Nanobody substitutions against an EthD family reductase

Target, an EthD family reductase from Pseudomonadota (possibly one domain of it): MIRITGTYVWREGARFDHETYEREHMALTRELLTPLGLTRLEAERFLHPKGPRAGEPVAATNAYFASLEQAQAALAQAGAQLAAHVAQYTDLQPQLRLSQLTSIA

Starting nanobody: EVQLLESGGGEVQPGGSLRLSCAASGFTPSSIYKSWYRQAPGKQREWVSVINEGEKKRYAESVKGRFTISRDNAKNTLYLQMSSLRAEDTAVYYCAKLVVNGGLIKFYWGQGTLVTVKP

Folding the sequences together gives this model.
Amino acid sequence: MIRITGTYVWREGARFDHETYEREHMALTRELLTPLGLTRLEAERFLHPKGPRAGEPVAATNAYFASLEQAQAALAQAGAQLAAHVAQYTDLQPQLRLSQLTSIA
Amino acid sequence: EVQLLESGGGEVQPGGSLRLSCAASGFTPSSIYKSWYRQAPGKQREWVSVINEGEKKRYAESVKGRFTISRDNAKNTLYLQMSSLRAEDTAVYYCAKLVVNGGLIKFYWGQGTLVTVKP
């Protein structure tokens, strides 16, 4: 199983609209990636009772694919449109990672 | 550091052909995908075509059968052969390169080359 992770790291003075991210960006991500082999989609909201400090993660998107080829094709085909939508909810840029998962339990 | 430079844009009549080139320079340890995107005035940038390391090619439905992606690894150059051009193909065309370095995914973009299909 292959996962694409996009993590948003807090910067002083940044803006992150969690509701628009979770509702609108996730709907767009699901719409664009489902035909490209998306098997699971998650939005993480990191918990910061006193607010985030610079350098701490505030949100992350996890998108799951059966194969590396599908995950890479999804980035190539949908990545630019998804990146263009980011400005609607944040002035942060996500850090993108690609990983292979082994299910242990 | 990767640098990408598109060329081959210009004006063409409907039904015409153009060949876009994207020369890459700088050292990069791997390149997973090379792709073409376009952005028409007032629209979002959209994916056009992609080629992977295994020579598998994919095309957006709107250009399938009319555009052909290819590459020359010896020249480190990506191509887009466009034929049967239509007015709706008018856009700035960008090449992009997807690279993985240190577990991070990076996209590199060129400056773009304008294609105008006269009405």
């Amino acid at each position: 199983m292959i996962r694409i992770t996009g993590t948003y790291v807090w910067r002083e003075g940044a803006r992150f609209d969690h509701e628009t991210y979770e509702r609108e960006h996730m709907a767009l991500t699901r719409e664009l990636l489902t035909p490209l082999g998306l098997t699971r989609l998650e939005a993480e909201r990191f918990l910061h009772p006193k607010g985030p400090r610079a350098g701490e993660p505030v949100a992350a998107t996890n998108a799951y694919f059966a194969s590396l080829e599908q995950a890479q094709a999804a980035l190539a085909q949908a990545g630019a449109q998804l990146a263009a939508h980011v400005a609607q909810y944040t002035d942060l840029q996500p850090q993108l990672r690609l990983s292979q998962l082994t299910s242990i339990a | 550091e990767v640098q990408l430079l598109e060329s081959g844009g210009g004006e063409v009549q409907p039904g015409g052909s153009l060949r876009l080139s994207c020369a890459a320079s700088g050292f990069t340890p791997s390149s997973i995908y090379k792709s073409w995107y376009r952005q028409a005035p007032g629209k979002q940038r959209e994916w056009v075509s992609v080629i992977n390391e295994g020579e598998k090619k994919r095309y957006a439905e709107s250009v399938k059968g009319r555009f052909t992606i290819s590459r020359d690894n010896a020249k480190n150059t990506l191509y887009l052969q466009m034929s049967s051009l239509r007015a709706e193909d008018t856009a700035v065309y960008y090449c992009a390169k997807l690279v993985v370095n240190g577990g991070l995914i990076k996209f590199y973009w060129g400056q773009g080359t304008l294609v105008t299909v006269k009405p």

Numbering runs sequentially along each chain rather than by an antibody scheme. The site on the target combined a helical stretch, including E69, Q72, A73, L75, A76 and Q77, with a strand from Q95 to L98. At the start, binder K56 and R58 in CDR2 formed salt bridges with target E69, while CDR1 and framework residues lay along the helix. In CDR3, binder I105 packed between target L75 and the strand, pairing its backbone with target L96.

All structures and binding outcomes here were computed, with no measurements behind them. Each trial modified the working design, meaning the best one so far.

Trial 1. Y33S with L98W seemed to enhance predicted affinity. In CDR3, binder L98 had reached only target L75; the larger tryptophan also packed against G79 and L96 and hydrogen-bonded to the L75 backbone. In CDR1, serine gave up most of the tyrosine's helix packing and its bond to the target E69 backbone. Binder I32 gained a backbone hydrogen bond to target Q72, while binder F107 left L75. Better filling between helix and strand may have outweighed the losses, though neither substitution was tested alone. Both were carried forward.

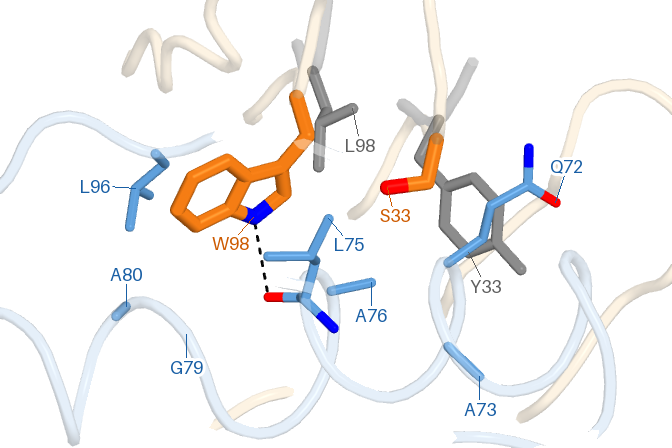
L98W and Y33S near target Q72, L75, A76 and L96, with old side chains gray, new ones orange and target residues blue. Only one of the repeated predictions is pictured each time, with dashes for its possible hydrogen bonds; the text goes by what most predictions agree on, which may be fewer bonds.

Trial 2. The variant carried S33Y, S35L and I105W; predicted affinity decreased relative to the working design. The restored tyrosine hydrogen-bonded to target Q72, and L35 in CDR1 settled against target A76. However, binder I32 lost its bond to Q72, binder V50 and K56 lost helix packing, and W105 lacked the isoleucine's contact with target R97. The added bulk may have disturbed the fit, and none of it was kept.

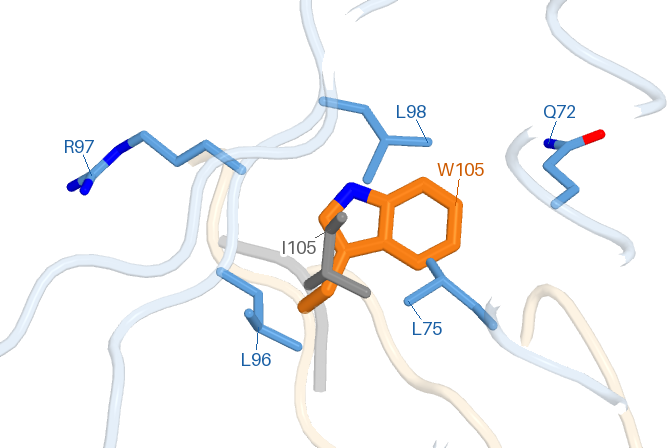
I105W beside target L75, L96, R97 and L98.

Trial 3. For G103L with I105L, modelled binding deteriorated relative to the working design. Both sat in CDR3. L103 only grazed target L96 and R97, as glycine had, and L105 reproduced the isoleucine's packing and backbone bond. The contacts did not explain the decline.

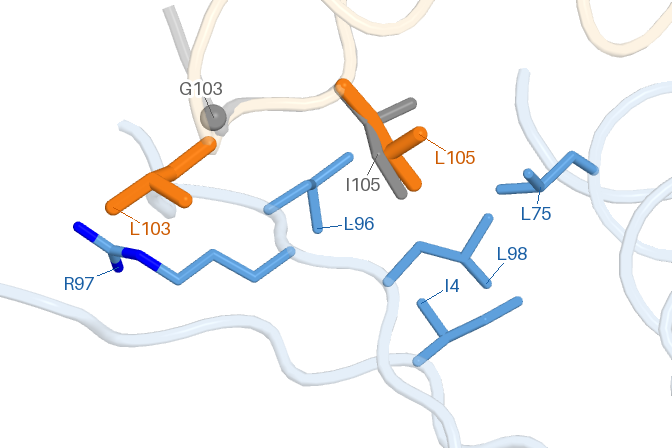
G103L and I105L with target L75 and L96 to L98.

Trial 4. The predicted consequence of R58M with W98R was greatly weakened binding. The variant could not be placed reliably on the target. Methionine removed the charge that had paired with target E69, and arginine put a charge where tryptophan had met the nonpolar target L75 and L96. Either could have been damaging.

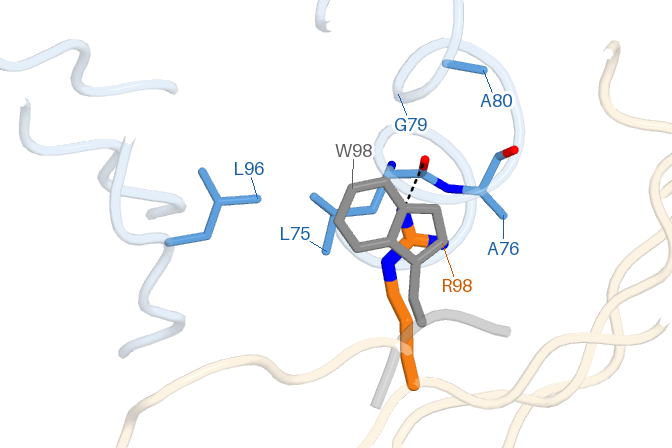
W98R with target L75, A76, G79 and L96.

Trial 5. As far as binding the target went, R58K with W98L was predicted to be detrimental. The shorter lysine kept the positive charge but missed the salt bridge to target E69. Leucine again reached only target L75, without the tryptophan's hydrogen bond, and binder I32 lost its bond to target Q72. Reach appeared to matter at one or both positions.

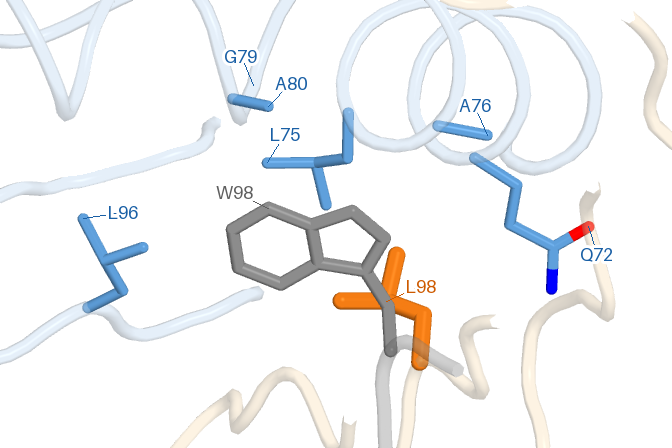
W98L with target Q72, L75, G79 and L96.

Trial 6. I32L with I105L appeared to enhance computed affinity. In CDR1, L32 kept the backbone bond to target Q72 and exchanged packing on L75 for packing on target Q72 and L98. L105 made the same contacts as isoleucine, but its neighbours engaged the strand further: binder G103 formed a backbone hydrogen bond with target L98, and binder L104 reached target Q95. Since I105L had also appeared in the unfavorable trial 3, the benefit may have depended on L32 or on retaining G103. Both leucines entered the working design.

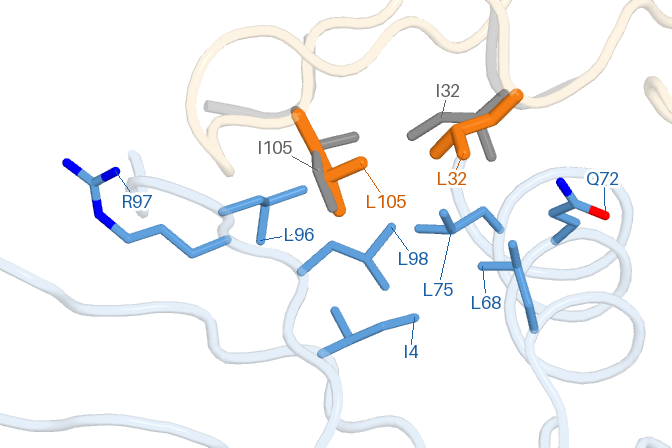
I32L and I105L among target Q72, L75, L96 and L98.

Trial 7. With K56T, R58K and L104N on the binder, predicted affinity fell far below that of the working design. T56 still touched target E69, and K58 maintained the salt bridge. In CDR3, asparagine replaced the leucine's packing against target Q95 and R97 with a hydrogen bond to R97. Lost nonpolar cover on the strand was a plausible cost, although the contacts changed little for so large a drop.

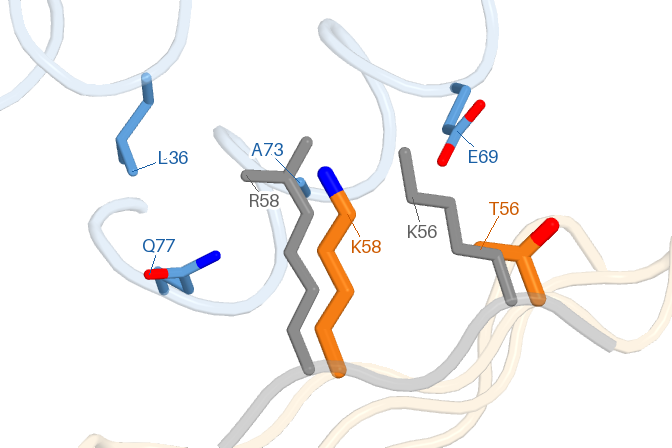
K56T and R58K near target E69, A73 and Q77.

Trial 8. For K56L with G103D, modelled binding deteriorated sharply, and no dependable bound arrangement emerged. Leucine removed a positive charge beside target E69. Aspartate added a charged side chain where glycine had bonded to the target L98 backbone, perhaps obstructing that close approach.

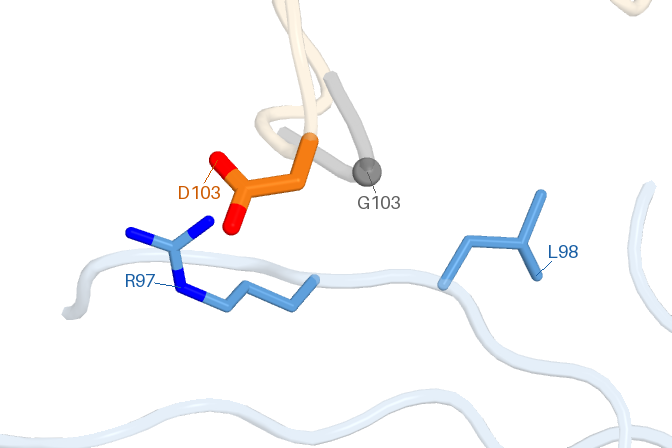
G103D, laid onto the earlier design's pose, beside target R97 and L98.

Trial 9. The computed consequence of S33V with R58Y was weakened binding. Valine packed against target Q72 and A76, where serine had made little contact. Tyrosine hydrogen-bonded to target E69 but could not replace the arginine's charge pairing, and it lost target A73. The strand contacts gained in trial 6 also disappeared, suggesting that changes on the helix side could shift CDR3.

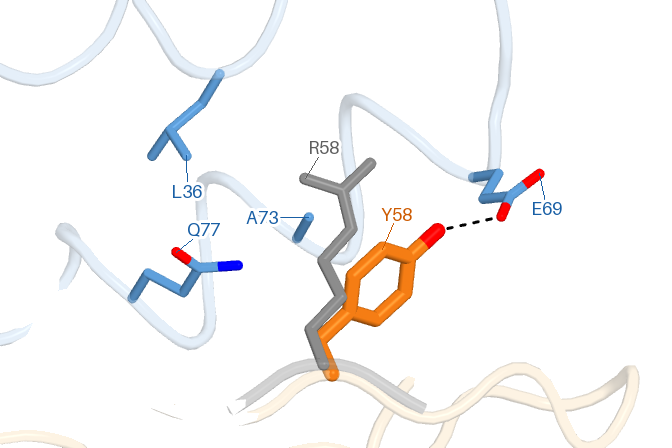
R58Y near target E69, A73 and Q77.

Trial 10. For binding the target, the combination of R58K, G103S and L104K was predicted to be highly detrimental. No trustworthy complex was available to inspect. Binder K104 may have been repelled by target R97, against which leucine had packed, while serine may have restricted the backbone at binder position 103. The share due to R58K could not be separated.

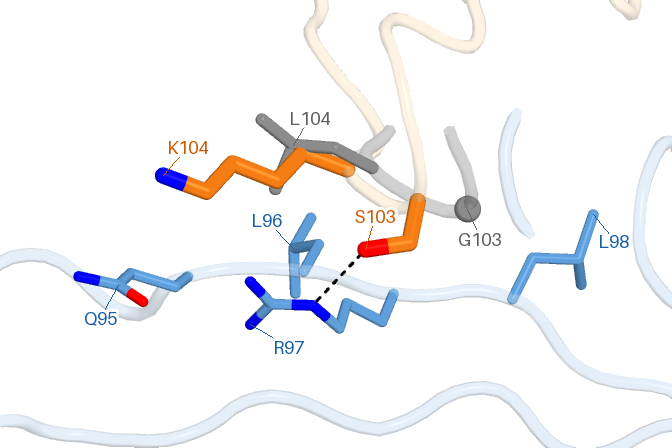
G103S and L104K along target Q95 to L98.

Trial 11. G103S with L105I seemed to diminish predicted affinity. Isoleucine preserved the leucine's contacts, but serine lost the glycine's backbone bond to target L98 and merely brushed target L96 and R97. Glycine can adopt backbone shapes that other residues find costly, which may have helped CDR3 meet the strand.

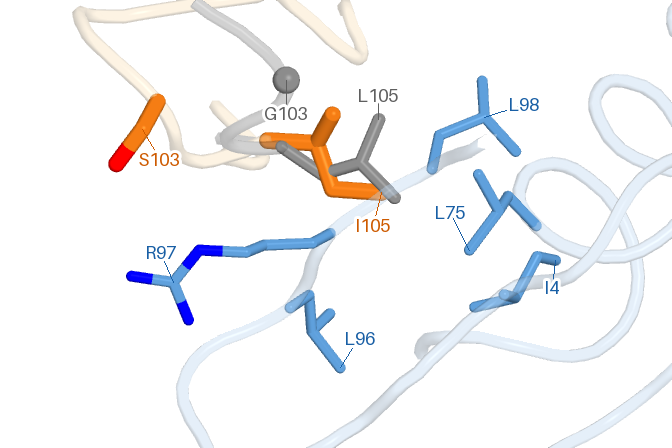
G103S and L105I with target L75 and L96 to L98.

Trial 12. The variant carried K56S and F107L; computed affinity decreased relative to the working design. Serine stayed against target E69 and added a hydrogen bond, though without the lysine's complementary charge. Neither residue at CDR3 position 107 contacted the target consistently, yet binder G103 and L104 lost their contacts with target L98 and Q95, respectively. F107 may have supported the loop indirectly.

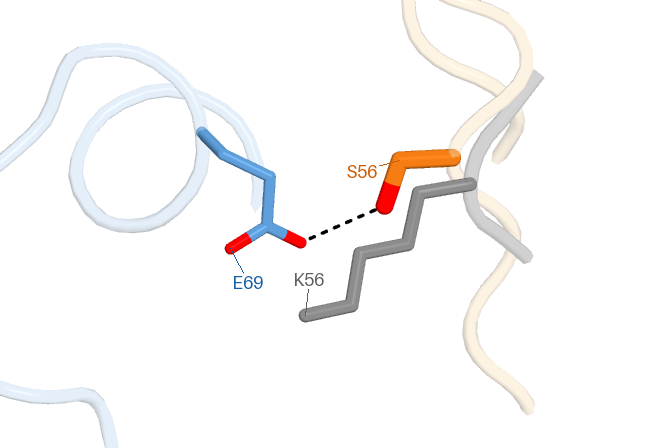
K56S beside target E69.

Trial 13. For K56S, R58K and W98L together, predicted binding deteriorated severely. S56 scarcely reached target E69, K58 made no salt bridge, and leucine at binder position 98 kept target L75 but lost L96. Binder L32 and G103 also let go of target L98. Loosening helix and strand at once probably accounted for the size of the loss.

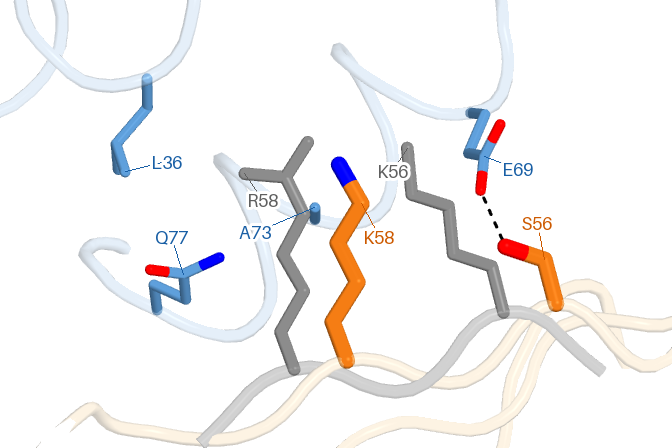
K56S and R58K near target E69, A73 and Q77.

Trial 14. The expected consequence of S35G with G103A was weaker binding. Glycine removed a marginal CDR1 contact with target A76, and binder N52 lost a hydrogen bond to target Q72. With even a small alanine at binder position 103, the backbone bond to target L98 was absent, consistent with a preference for glycine there. The working design remained that of trial 6.

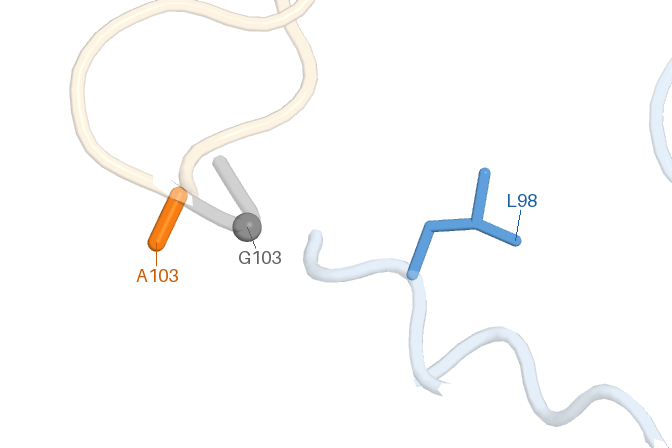
G103A beside target L98.

Trial 15. As far as binding went, N52T, G54D and N101D together were predicted to be beneficial. In CDR2, threonine traded the asparagine's hydrogen bond to target Q72 for packing that spanned E69 and Q72. Binder E53 gained a backbone hydrogen bond to Q72, and binder S33 packed against it. D54 only skirted target E69, and D101 in CDR3 had no persistent contact. Meanwhile, binder L32 lost its bond to Q72, and the strand contacts gained in trial 6 vanished, so these were not indispensable. A better fit around Q72 may have compensated, but the contacts explained the gain only partly. All three substitutions were carried forward.

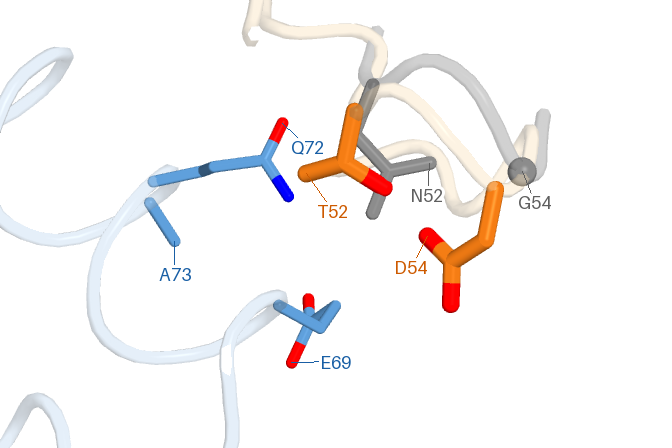
N52T and G54D near target E69, Q72 and A73.

Trial 16. S35I, E53Q and R58K seemed to leave predicted affinity about intact. Isoleucine made fuller contact with target A76 than serine had. Glutamine preserved the packing on target L68 and the backbone bond to Q72, neither of which needs a charge. Lysine retained both the salt bridge to target E69 and the packing on A73, which may be why it was tolerated here. The working design stayed as it was.

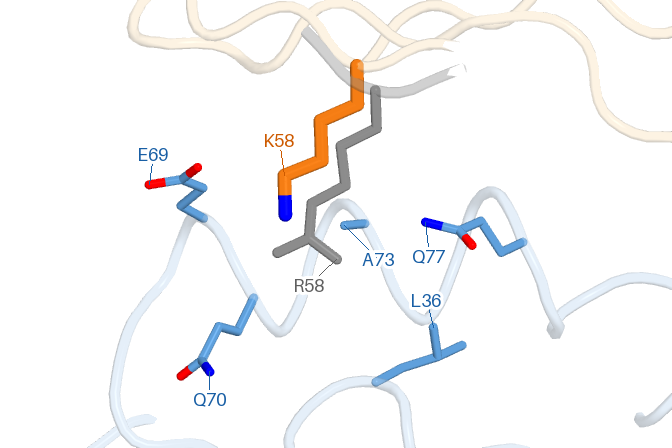
R58K with target E69, Q70, A73 and Q77.

Trial 17. With L32D, S33M and V50I on the binder, modelled affinity decreased steeply. Aspartate abandoned the leucine's packing on target Q72 and L98, plausibly because a charge suited that partly nonpolar surface poorly. Methionine still touched Q72, but I50 in CDR2 met target A76 less closely than valine had. Binder T52 and E53 lost Q72 as well, and a new salt bridge from binder K56 to target E69 did not make up the difference.

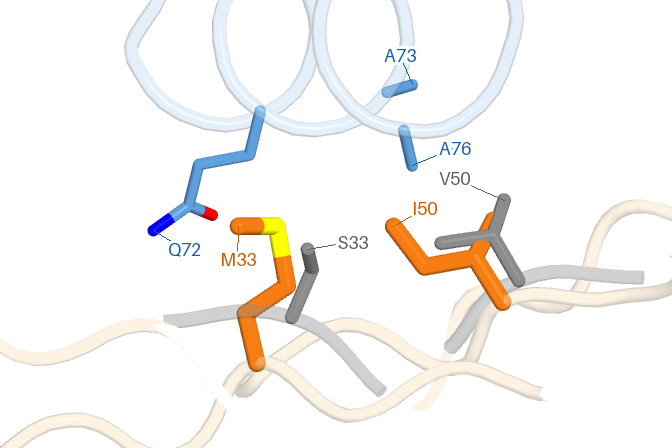
S33M and V50I near target Q72, A73 and A76.

Trial 18. For L32N, D54F and R58S, computed binding deteriorated greatly relative to the working design. Phenylalanine packed against target E69, but serine gave up the arginine's salt bridge and its contact with target A73. Asparagine, like aspartate before it, made no lasting contact from binder position 32, and binder T52 and E53 again lost target Q72. Removing a nonpolar anchor and a charge pair together probably outweighed the new packing.

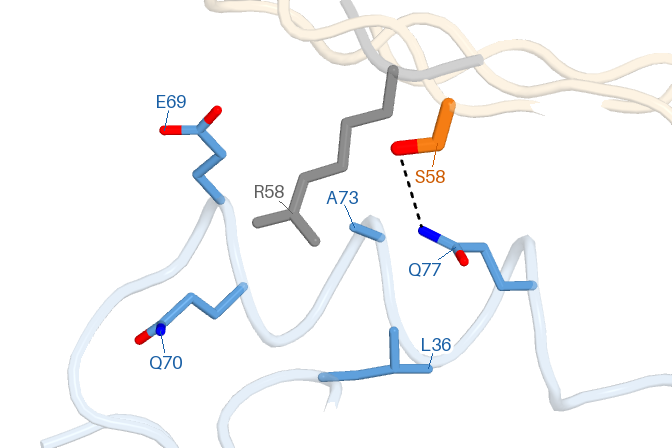
R58S near target E69, A73 and Q77.

Trial 19. The predicted consequence of L104Y with L105K was much weaker binding, and the binder's placement became uncertain. L104 had rested on target R97, and L105 against target L96, R97 and L98. Putting lysine beside those leucines and an arginine was probably costly, though the bulkier tyrosine may have contributed.

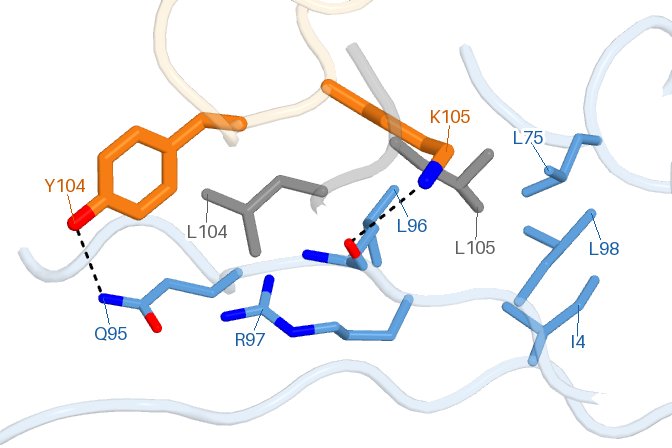
L104Y and L105K with target L75 and Q95 to L98.

The best design overall came from trial 15 and carried I32L, Y33S, N52T, G54D, L98W, N101D and I105L. It was predicted to bind far better than the starting nanobody, and its interface was modelled with confidence.

Final sequence: EVQLLESGGGEVQPGGSLRLSCAASGFTPSSLSKSWYRQAPGKQREWVSVITEDEKKRYAESVKGRFTISRDNAKNTLYLQMSSLRAEDTAVYYCAKWVVDGGLLKFYWGQGTLVTVKP

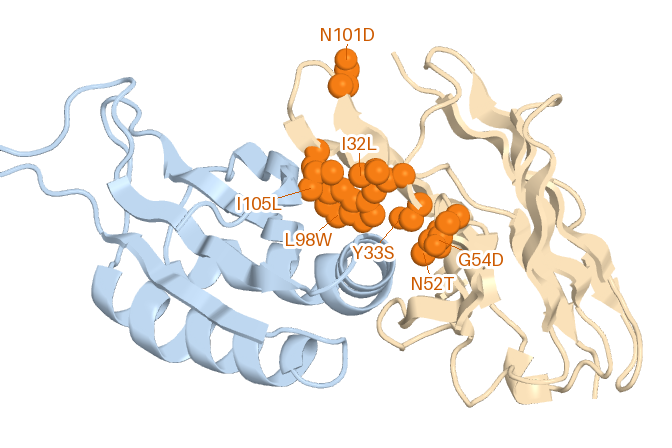
The whole final complex, with the target pale blue, the binder pale orange and side chains that differ from the start as orange spheres.

The predictions favored a binder that held the target's helix and strand together. Nonpolar side chains did much of this: binder W98 bridged target L75 and L96, binder L32 spanned target Q72 and L98, and binder L104 and L105 covered the strand, with L105 pairing its backbone to target L96. Along the helix, the favored arrangement had binder R58 salt-bridged to target E69 with binder K56 alongside, and compact S33 and T52 around target Q72, which also formed a backbone hydrogen bond with binder E53. Binder Y37, W47 and V50 supported this at target A76 and Q77, although the first two were never varied.

The predictions disfavored polar or charged replacements at binder positions 32, 98, 104 and 105, a return to leucine at 98, larger residues at 33, and loss of positive charge at 56 or 58. Lysine was an inconsistent stand-in for R58, and every variant that replaced G103 fared worse. Because substitutions always came in groups, these preferences were inferences from recurring patterns rather than isolated effects.